Design of a minibinder against a TusA family sulfurtransferase

The target is a sulfurtransferase TusA family protein from Magnetococcales, and the sequence used may represent one domain of it. The binder is a helical miniprotein of 93 residues.

Target sequence: MADAFLDITDAVCPMTFVRVKLQLECMSPGSRLTIRLNGGEPLENIPLSLQEEGLRIESLTADGACHRLVVIC

Starting binder sequence: SYMMRQKARLFRRLRILKIRIKRLRRTWQRRVAASGGKDEDAKLIVRILNIFLKGANMQQRAVAKASSMKSVNELKQSIGDLEDLFEEVNALN

Here is the predicted structure of the unmutated complex.
């Protein structure tokens, strides 16, 4: 799978986690997933969950009231 | 109270959903085994169902912690979304 984009700003926990994990299952190692997420719980929990699974966070930047998280699979 | 009754209904929905996920997972696990571990599509379905089960467990804990109708209503929508995703995977069976 090539690089992908996922917007989870319309979801709340734990669907945020489910959607991110589902997207990652379809991606090849080394691919980049860019996630747009809300602040608060998603911003605190999604990066931690991904790091605990061994994925590398490439960047986390502001995007207006939301955030962009780039993860290397 | 009204909130507690709504939470009880969500717990029941999640219990049913978890049973259905586990049953479907066993069906797909059997397909993986029948292929000697070679059916990559079936293996993906098993991983997806494991993600759904983890999500349902997280929803169950969140329902237990919910203390406002705003939180309960958000969880109701979230549970419905997971139920809908499950039905899409179930239709592959």
């Amino acid at each position: 799978m090539a690089d992908a984009f996922l917007d989870i700003t319309d979801a709340v926990c734990p669907m945020t986690f489910v959607r991110v994990k589902l997207q990652l299952e379809c991606m090849s190692p080394g691919s980049r997933l860019t996630i747009r997420l809300n602040g608060g719980e998603p911003l605190e929990n999604i990066p931690l969950s991904l790091q605990e699974e061994g994925l590398r966070i490439e960047s986390l930047t502001a995007d207006g009231a939301c955030h962009r998280l780039v993860v290397i699979c | 109270s009204y909130m507690m009754r709504q939470k009880a209904r969500l717990f029941r929905r999640l219990r049913i959903l978890k049973i259905r996920i586990k049953r479907l997972r066993r069906t797909w696990q059997r397909r993986v085994a029948a292929s000697g571990g070679k059916d990559e599509d079936a293996k993906l379905i098993v991983r997806i169902l494991n993600i759904f089960l983890k999500g349902a467990n997280m929803q169950q804990r969140a329902v237990a912690k919910a203390s406002s109708m705003k939180s309960v209503n958000e969880l109701k929508q979230s549970i419905g979304d997971l139920e809908d995703l499950f039905e899409e995977v179930n239709a592959l069976n």

The site on the target comprises the loop residues Val12 and Cys13 and the helical surface that follows them. Pro14, Met15, Phe17, Val18 and Leu22 make this surface largely hydrophobic, while Lys21 and Glu25 add charge at its far end.

All structures and effects on binding are computed with a model, not measured. Each round applies two changes to the incumbent, the best design so far.

In round 1, S78L and L82M, both in binder helix 3, are predicted to be deleterious. They replace a small hydroxyl side chain with a larger hydrophobic one, and a branched side chain with a flexible one. Neither the starting design nor the variant is placed reliably on the target, so contacts cannot explain the result.

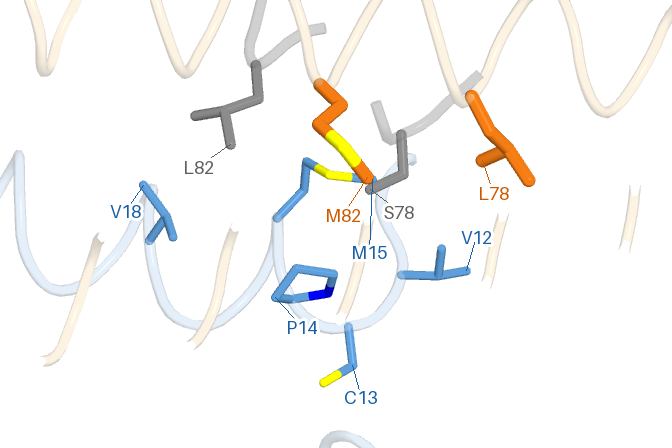
S78L and L82M near target Val12, Cys13, Pro14, Met15 and Val18, with old side chains in gray, new ones in orange and target residues in blue. The close-ups each come from a single predicted structure, whose polar contacts are dashed; the text follows the consensus of the predictions, so the two can differ.

Round 2 pairs I48L with E74I, and the predicted effect is damaging. The first change reshapes a hydrophobic side chain in helix 2 and the second removes a negative charge from helix 3. The binder's position remains uncertain.

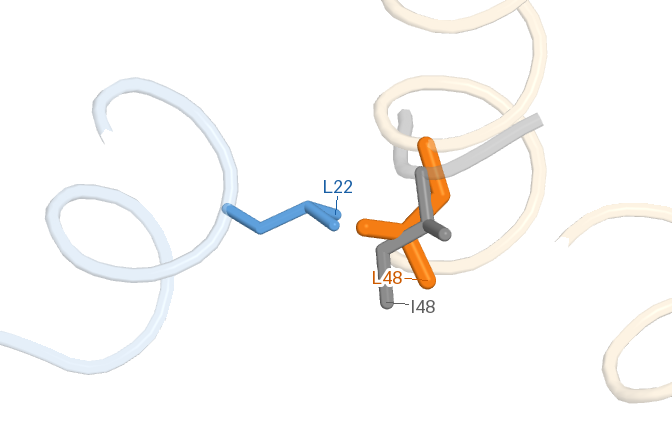
I48L beside target Leu22.

R47V and I48V, in round 3, are predicted to be deleterious. Adjacent valines remove a positive charge and are generally unfavorable in a helix, but there is no dependable complex in which to assess either effect.

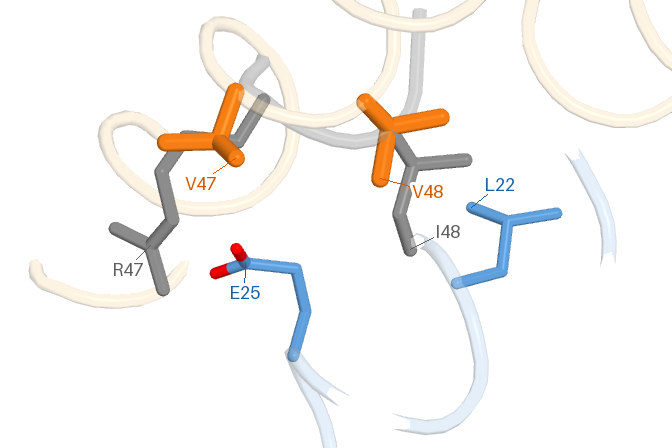
R47V and I48V with target Leu22 and Glu25.

Round 4 introduces F52Y and G55T, a combination predicted to be damaging. Each adds a hydroxyl to helix 2, and threonine puts a branched side chain where there was none. No clear binding mode emerges.

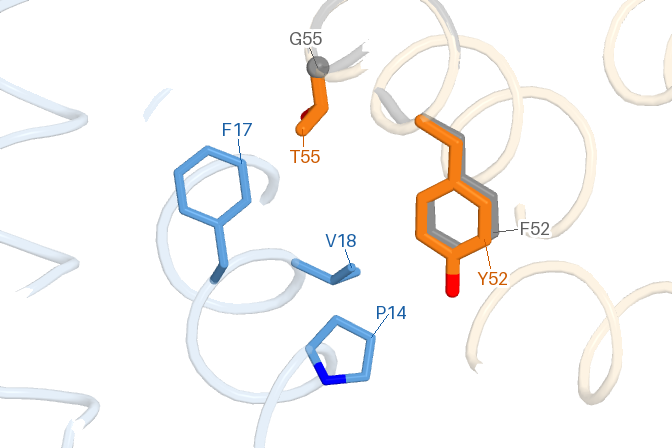
F52Y and G55T near target Pro14, Phe17 and Val18, with the old binder superimposed on the new pose.

For R47Y and I51Y in round 5, the prediction is a deleterious effect. Two large aromatic rings, one turn apart on helix 2, still leave the binder without a trustworthy placement.

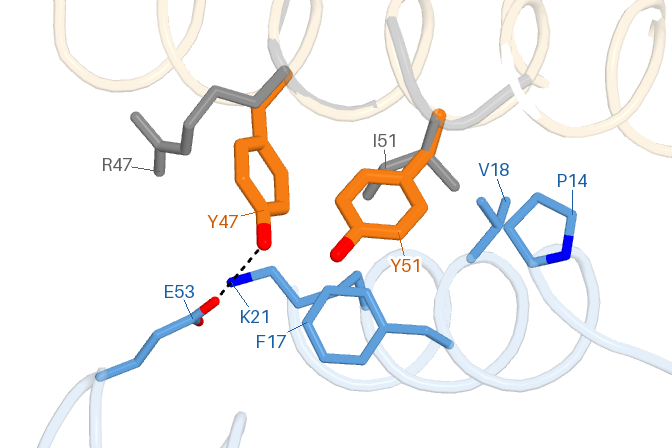
R47Y and I51Y near target Pro14, Phe17, Val18, Lys21 and Glu53, with the old binder overlaid on the new pose.

Round 6 tests L44E with K54F, which together are predicted to be damaging. Helix 2 gains a negative charge and trades a positive one for an aromatic ring. The complex is again too uncertain to interpret, and the starting design remains the incumbent.

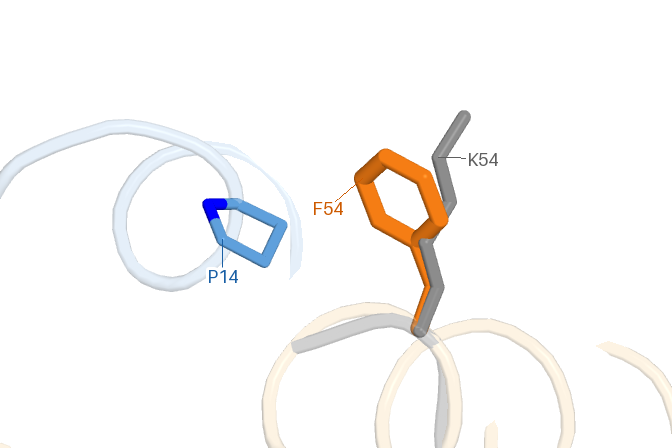
K54F beside target Pro14, with the old binder aligned to the new pose.

In round 7, L44M and G55A are predicted to be strongly beneficial, and both are carried forward. The binder now takes a defined position, with its Met44 against target Glu25 and its Ala55 against target Pro14, so helix 2 spans the helical part of the site. Alanine may help by stiffening the helix and offering a methyl group to the proline ring, while flexible methionine may adapt to the aliphatic part of the glutamate. Their separate contributions are unresolved.

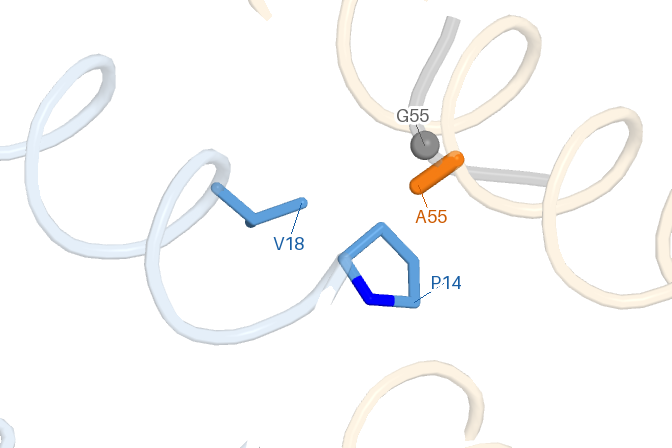
G55A with target Pro14 and Val18.

Round 8 combines K54D and Q59G, which are predicted to be highly advantageous and give a new incumbent. Binder Lys54 only grazes target Phe17, whereas Asp54 rests against it. Binder Gln59 lies against target Pro14, whereas Gly59 makes only marginal contact with Cys13 and Pro14.

The rest of the interface shifts as well. Binder Ala55 gains contact with target Phe17, binder Glu74 meets target Val12, and binder Ser78 gains a hydrogen bond to the Val12 backbone. Binder Met44 leaves target Glu25, and binder Ile51 and Phe52 lose their packing against target Val18. The shorter side chains plausibly let the binder settle toward the target loop, although neither change is tested alone.

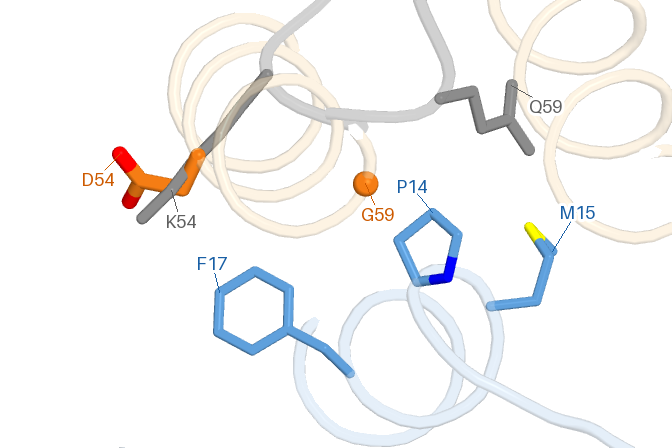
K54D and Q59G with target Pro14, Met15 and Phe17.

S78D and D81E, in round 9, are predicted to be strongly deleterious. In the incumbent, Ser78 hydrogen bonds to the backbone of target Val12, Cys13 and Met15. Asp78 still touches Met15 but keeps only the hydrogen bond to Val12. Binder Glu81 preserves the contact of Asp81 with Met15 and adds a salt bridge to target Arg19. Helix 2 gains packing at target Val18, Leu22 and Glu25, but binder Asp54 and Ala55 lose target Phe17, and binder Leu85 loses Met15. The new contacts apparently cannot make up for a poorer fit at the loop and Phe17.

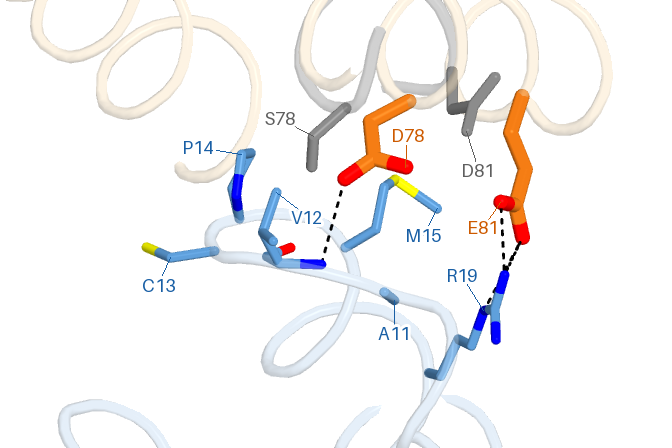
S78D and D81E with target Val12, Cys13, Pro14, Met15 and Arg19.

Round 10 makes I51L and F52M, with a severely damaging predicted effect. Binder Leu51 retains the contact of Ile51 with target Lys21 and adds Val18. Binder Phe52 lightly brushes target Val18 and Leu22, while Met52 has no stable contact. In helix 3, Ser78 and Leu85 both lose packing against target Met15. These modest differences do not fully explain so large an effect, which may reflect how side-chain shape sets the arrangement of the binder helices.

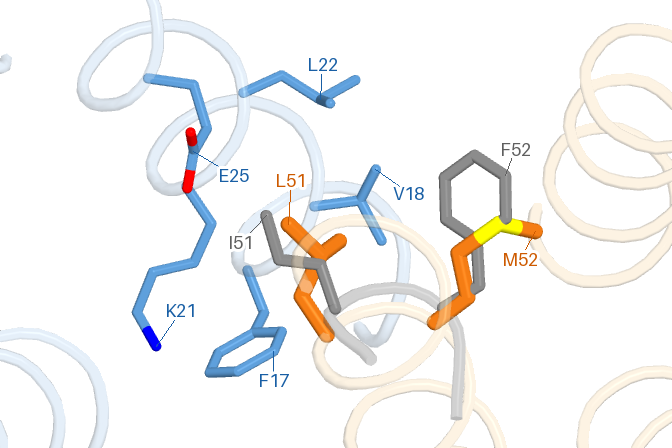
I51L and F52M with target Phe17, Val18, Lys21, Leu22 and Glu25.

In round 11, Q6E and G80S are predicted to be neutral, and the incumbent stays. Neither position, in helix 1 and helix 3 respectively, engages the target consistently before or after the change. Binder Ser78 loses its packing against target Met15 but keeps its hydrogen bonds, which suggests that this packing is dispensable.

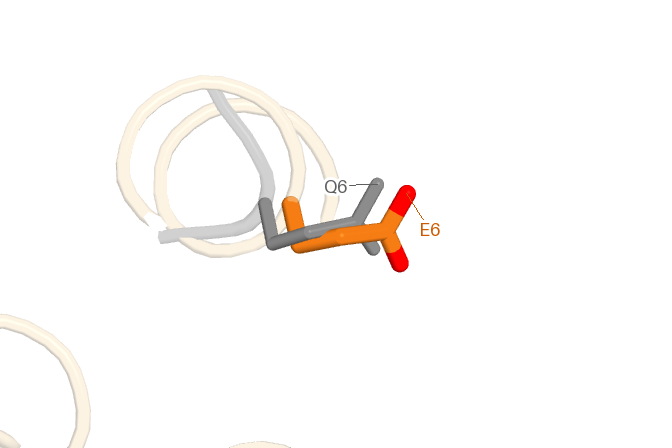
Q6E, with no target residue near enough to be drawn.

Round 12 brings I51Y and A55I, predicted to be highly deleterious. The incumbent's Ile51 lies along target Lys21, and its Ala55 fits against target Pro14 and Phe17. With both enlarged, the binder can no longer be placed with confidence. Crowding against the target helix is a likely cause, and either change could be responsible.

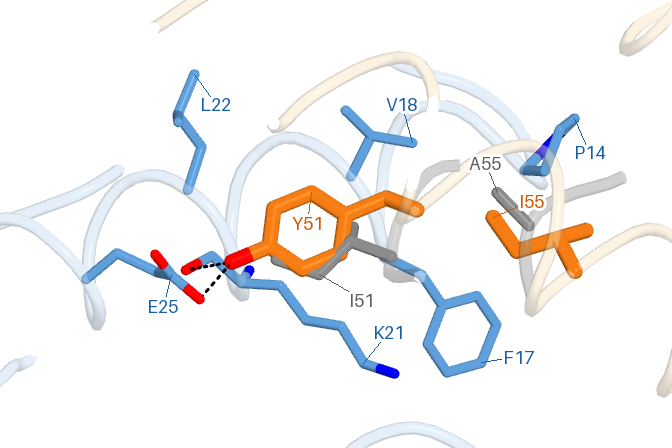
I51Y and A55I with target Pro14, Phe17, Val18 and Lys21.

I51Y is paired with S78R in round 13, and the predicted result is severely damaging. The defined binding mode, including the contact with target Lys21 and the hydrogen bonds around the target loop, is lost. Arginine is probably too long to take serine's place against the backbone. However, I51Y is shared with round 12 and could account for both results.

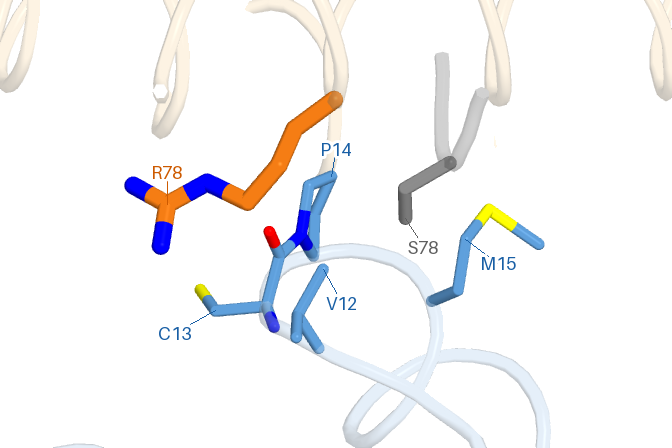
S78R with target Val12, Cys13, Pro14 and Met15.

In round 14, D81H and L85R are predicted to be tolerated, without displacing the incumbent. Binder His81 contacts target Met15 as Asp81 does, while Arg85 only skims the methionine that Leu85 packs against. Binder Ser78 also loses its packing there. This edge of the interface seems permissive, and the lost Met15 packing in round 10 is therefore unlikely to explain that outcome alone.

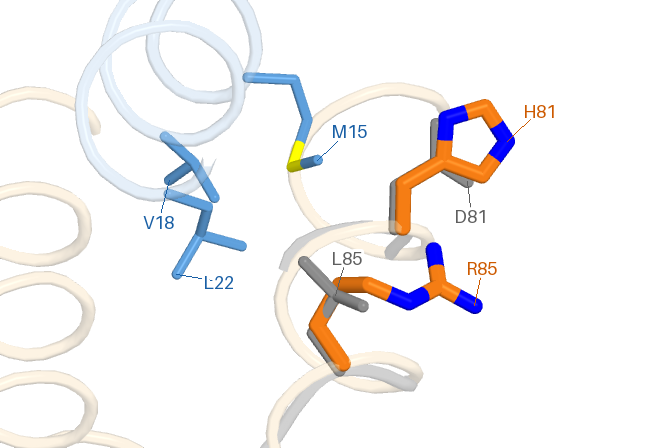
D81H and L85R with target Met15, Val18 and Leu22.

Round 15 applies A55G and S71T, which are predicted to be neutral and are not retained. Binder position 71 makes no lasting target contact as either residue. Without the methyl group, binder Gly55 has only faint contact with target Pro14, Phe17 and Val18, and Ser78 again loses its Met15 packing. Possibly in compensation, binder Ile51 and Phe52 close onto target Val18, and Phe52 also onto Leu22. Alanine at position 55 thus appears inessential in this background, whatever its role in round 7.

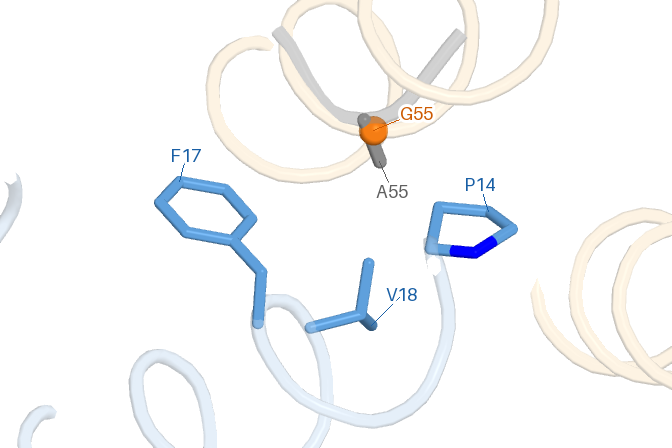
A55G with target Pro14, Phe17 and Val18.

S78K and L85V, in round 16, are predicted to be strongly deleterious. Both original residues touch target Met15, with Ser78 also supplying the backbone hydrogen bonds, whereas the variant has no reliable placement. Since position 85 accepts arginine in round 14, the long lysine at position 78 is the likelier cause, though valine may contribute.

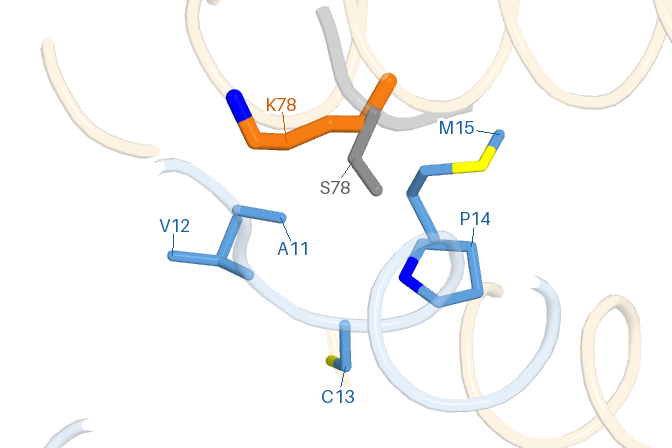
S78K with target Ala11, Val12, Cys13, Pro14 and Met15.

The best design overall is the one from round 8, carrying L44M, K54D, G55A and Q59G. It is predicted to be far better than the starting design, and its interface is modelled with confidence.

Final binder sequence: SYMMRQKARLFRRLRILKIRIKRLRRTWQRRVAASGGKDEDAKMIVRILNIFLDAANMGQRAVAKASSMKSVNELKQSIGDLEDLFEEVNALN

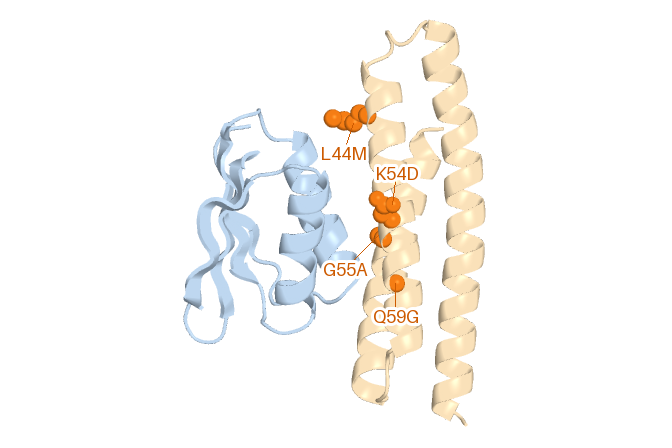
The final complex, with the target in pale blue, the binder in pale orange and the side chains that differ from the start as orange spheres.

The predictions favor a binder that lays one helix along the target helix and brings a second against the adjoining loop. On binder helix 2, Arg47 forms a salt bridge with target Glu25, while the hydrophobic Ile48, Ile51 and Met58 cover target Leu22, Lys21 and Phe17, respectively. Short side chains are favored opposite target Pro14 and Phe17: aspartate at binder position 54 together with glycine at 59, and alanine or glycine at 55. Met44 is carried along but no longer packs against the target.

On binder helix 3, Glu74 contacts target Val12, and position 78 appears to need a small polar residue such as serine that can hydrogen bond to the backbone of target Val12, Cys13 and Met15. Every variant replacing that serine fares worse, though each also carries another change. Binder positions 81 and 85 border target Met15 and accept quite different side chains. The predictions argue against large or charged residues at 78, added bulk at 51 and 55, replacing Ile51 and Phe52 together, and giving up the loop hydrogen bonds and Phe17 packing for a peripheral salt bridge.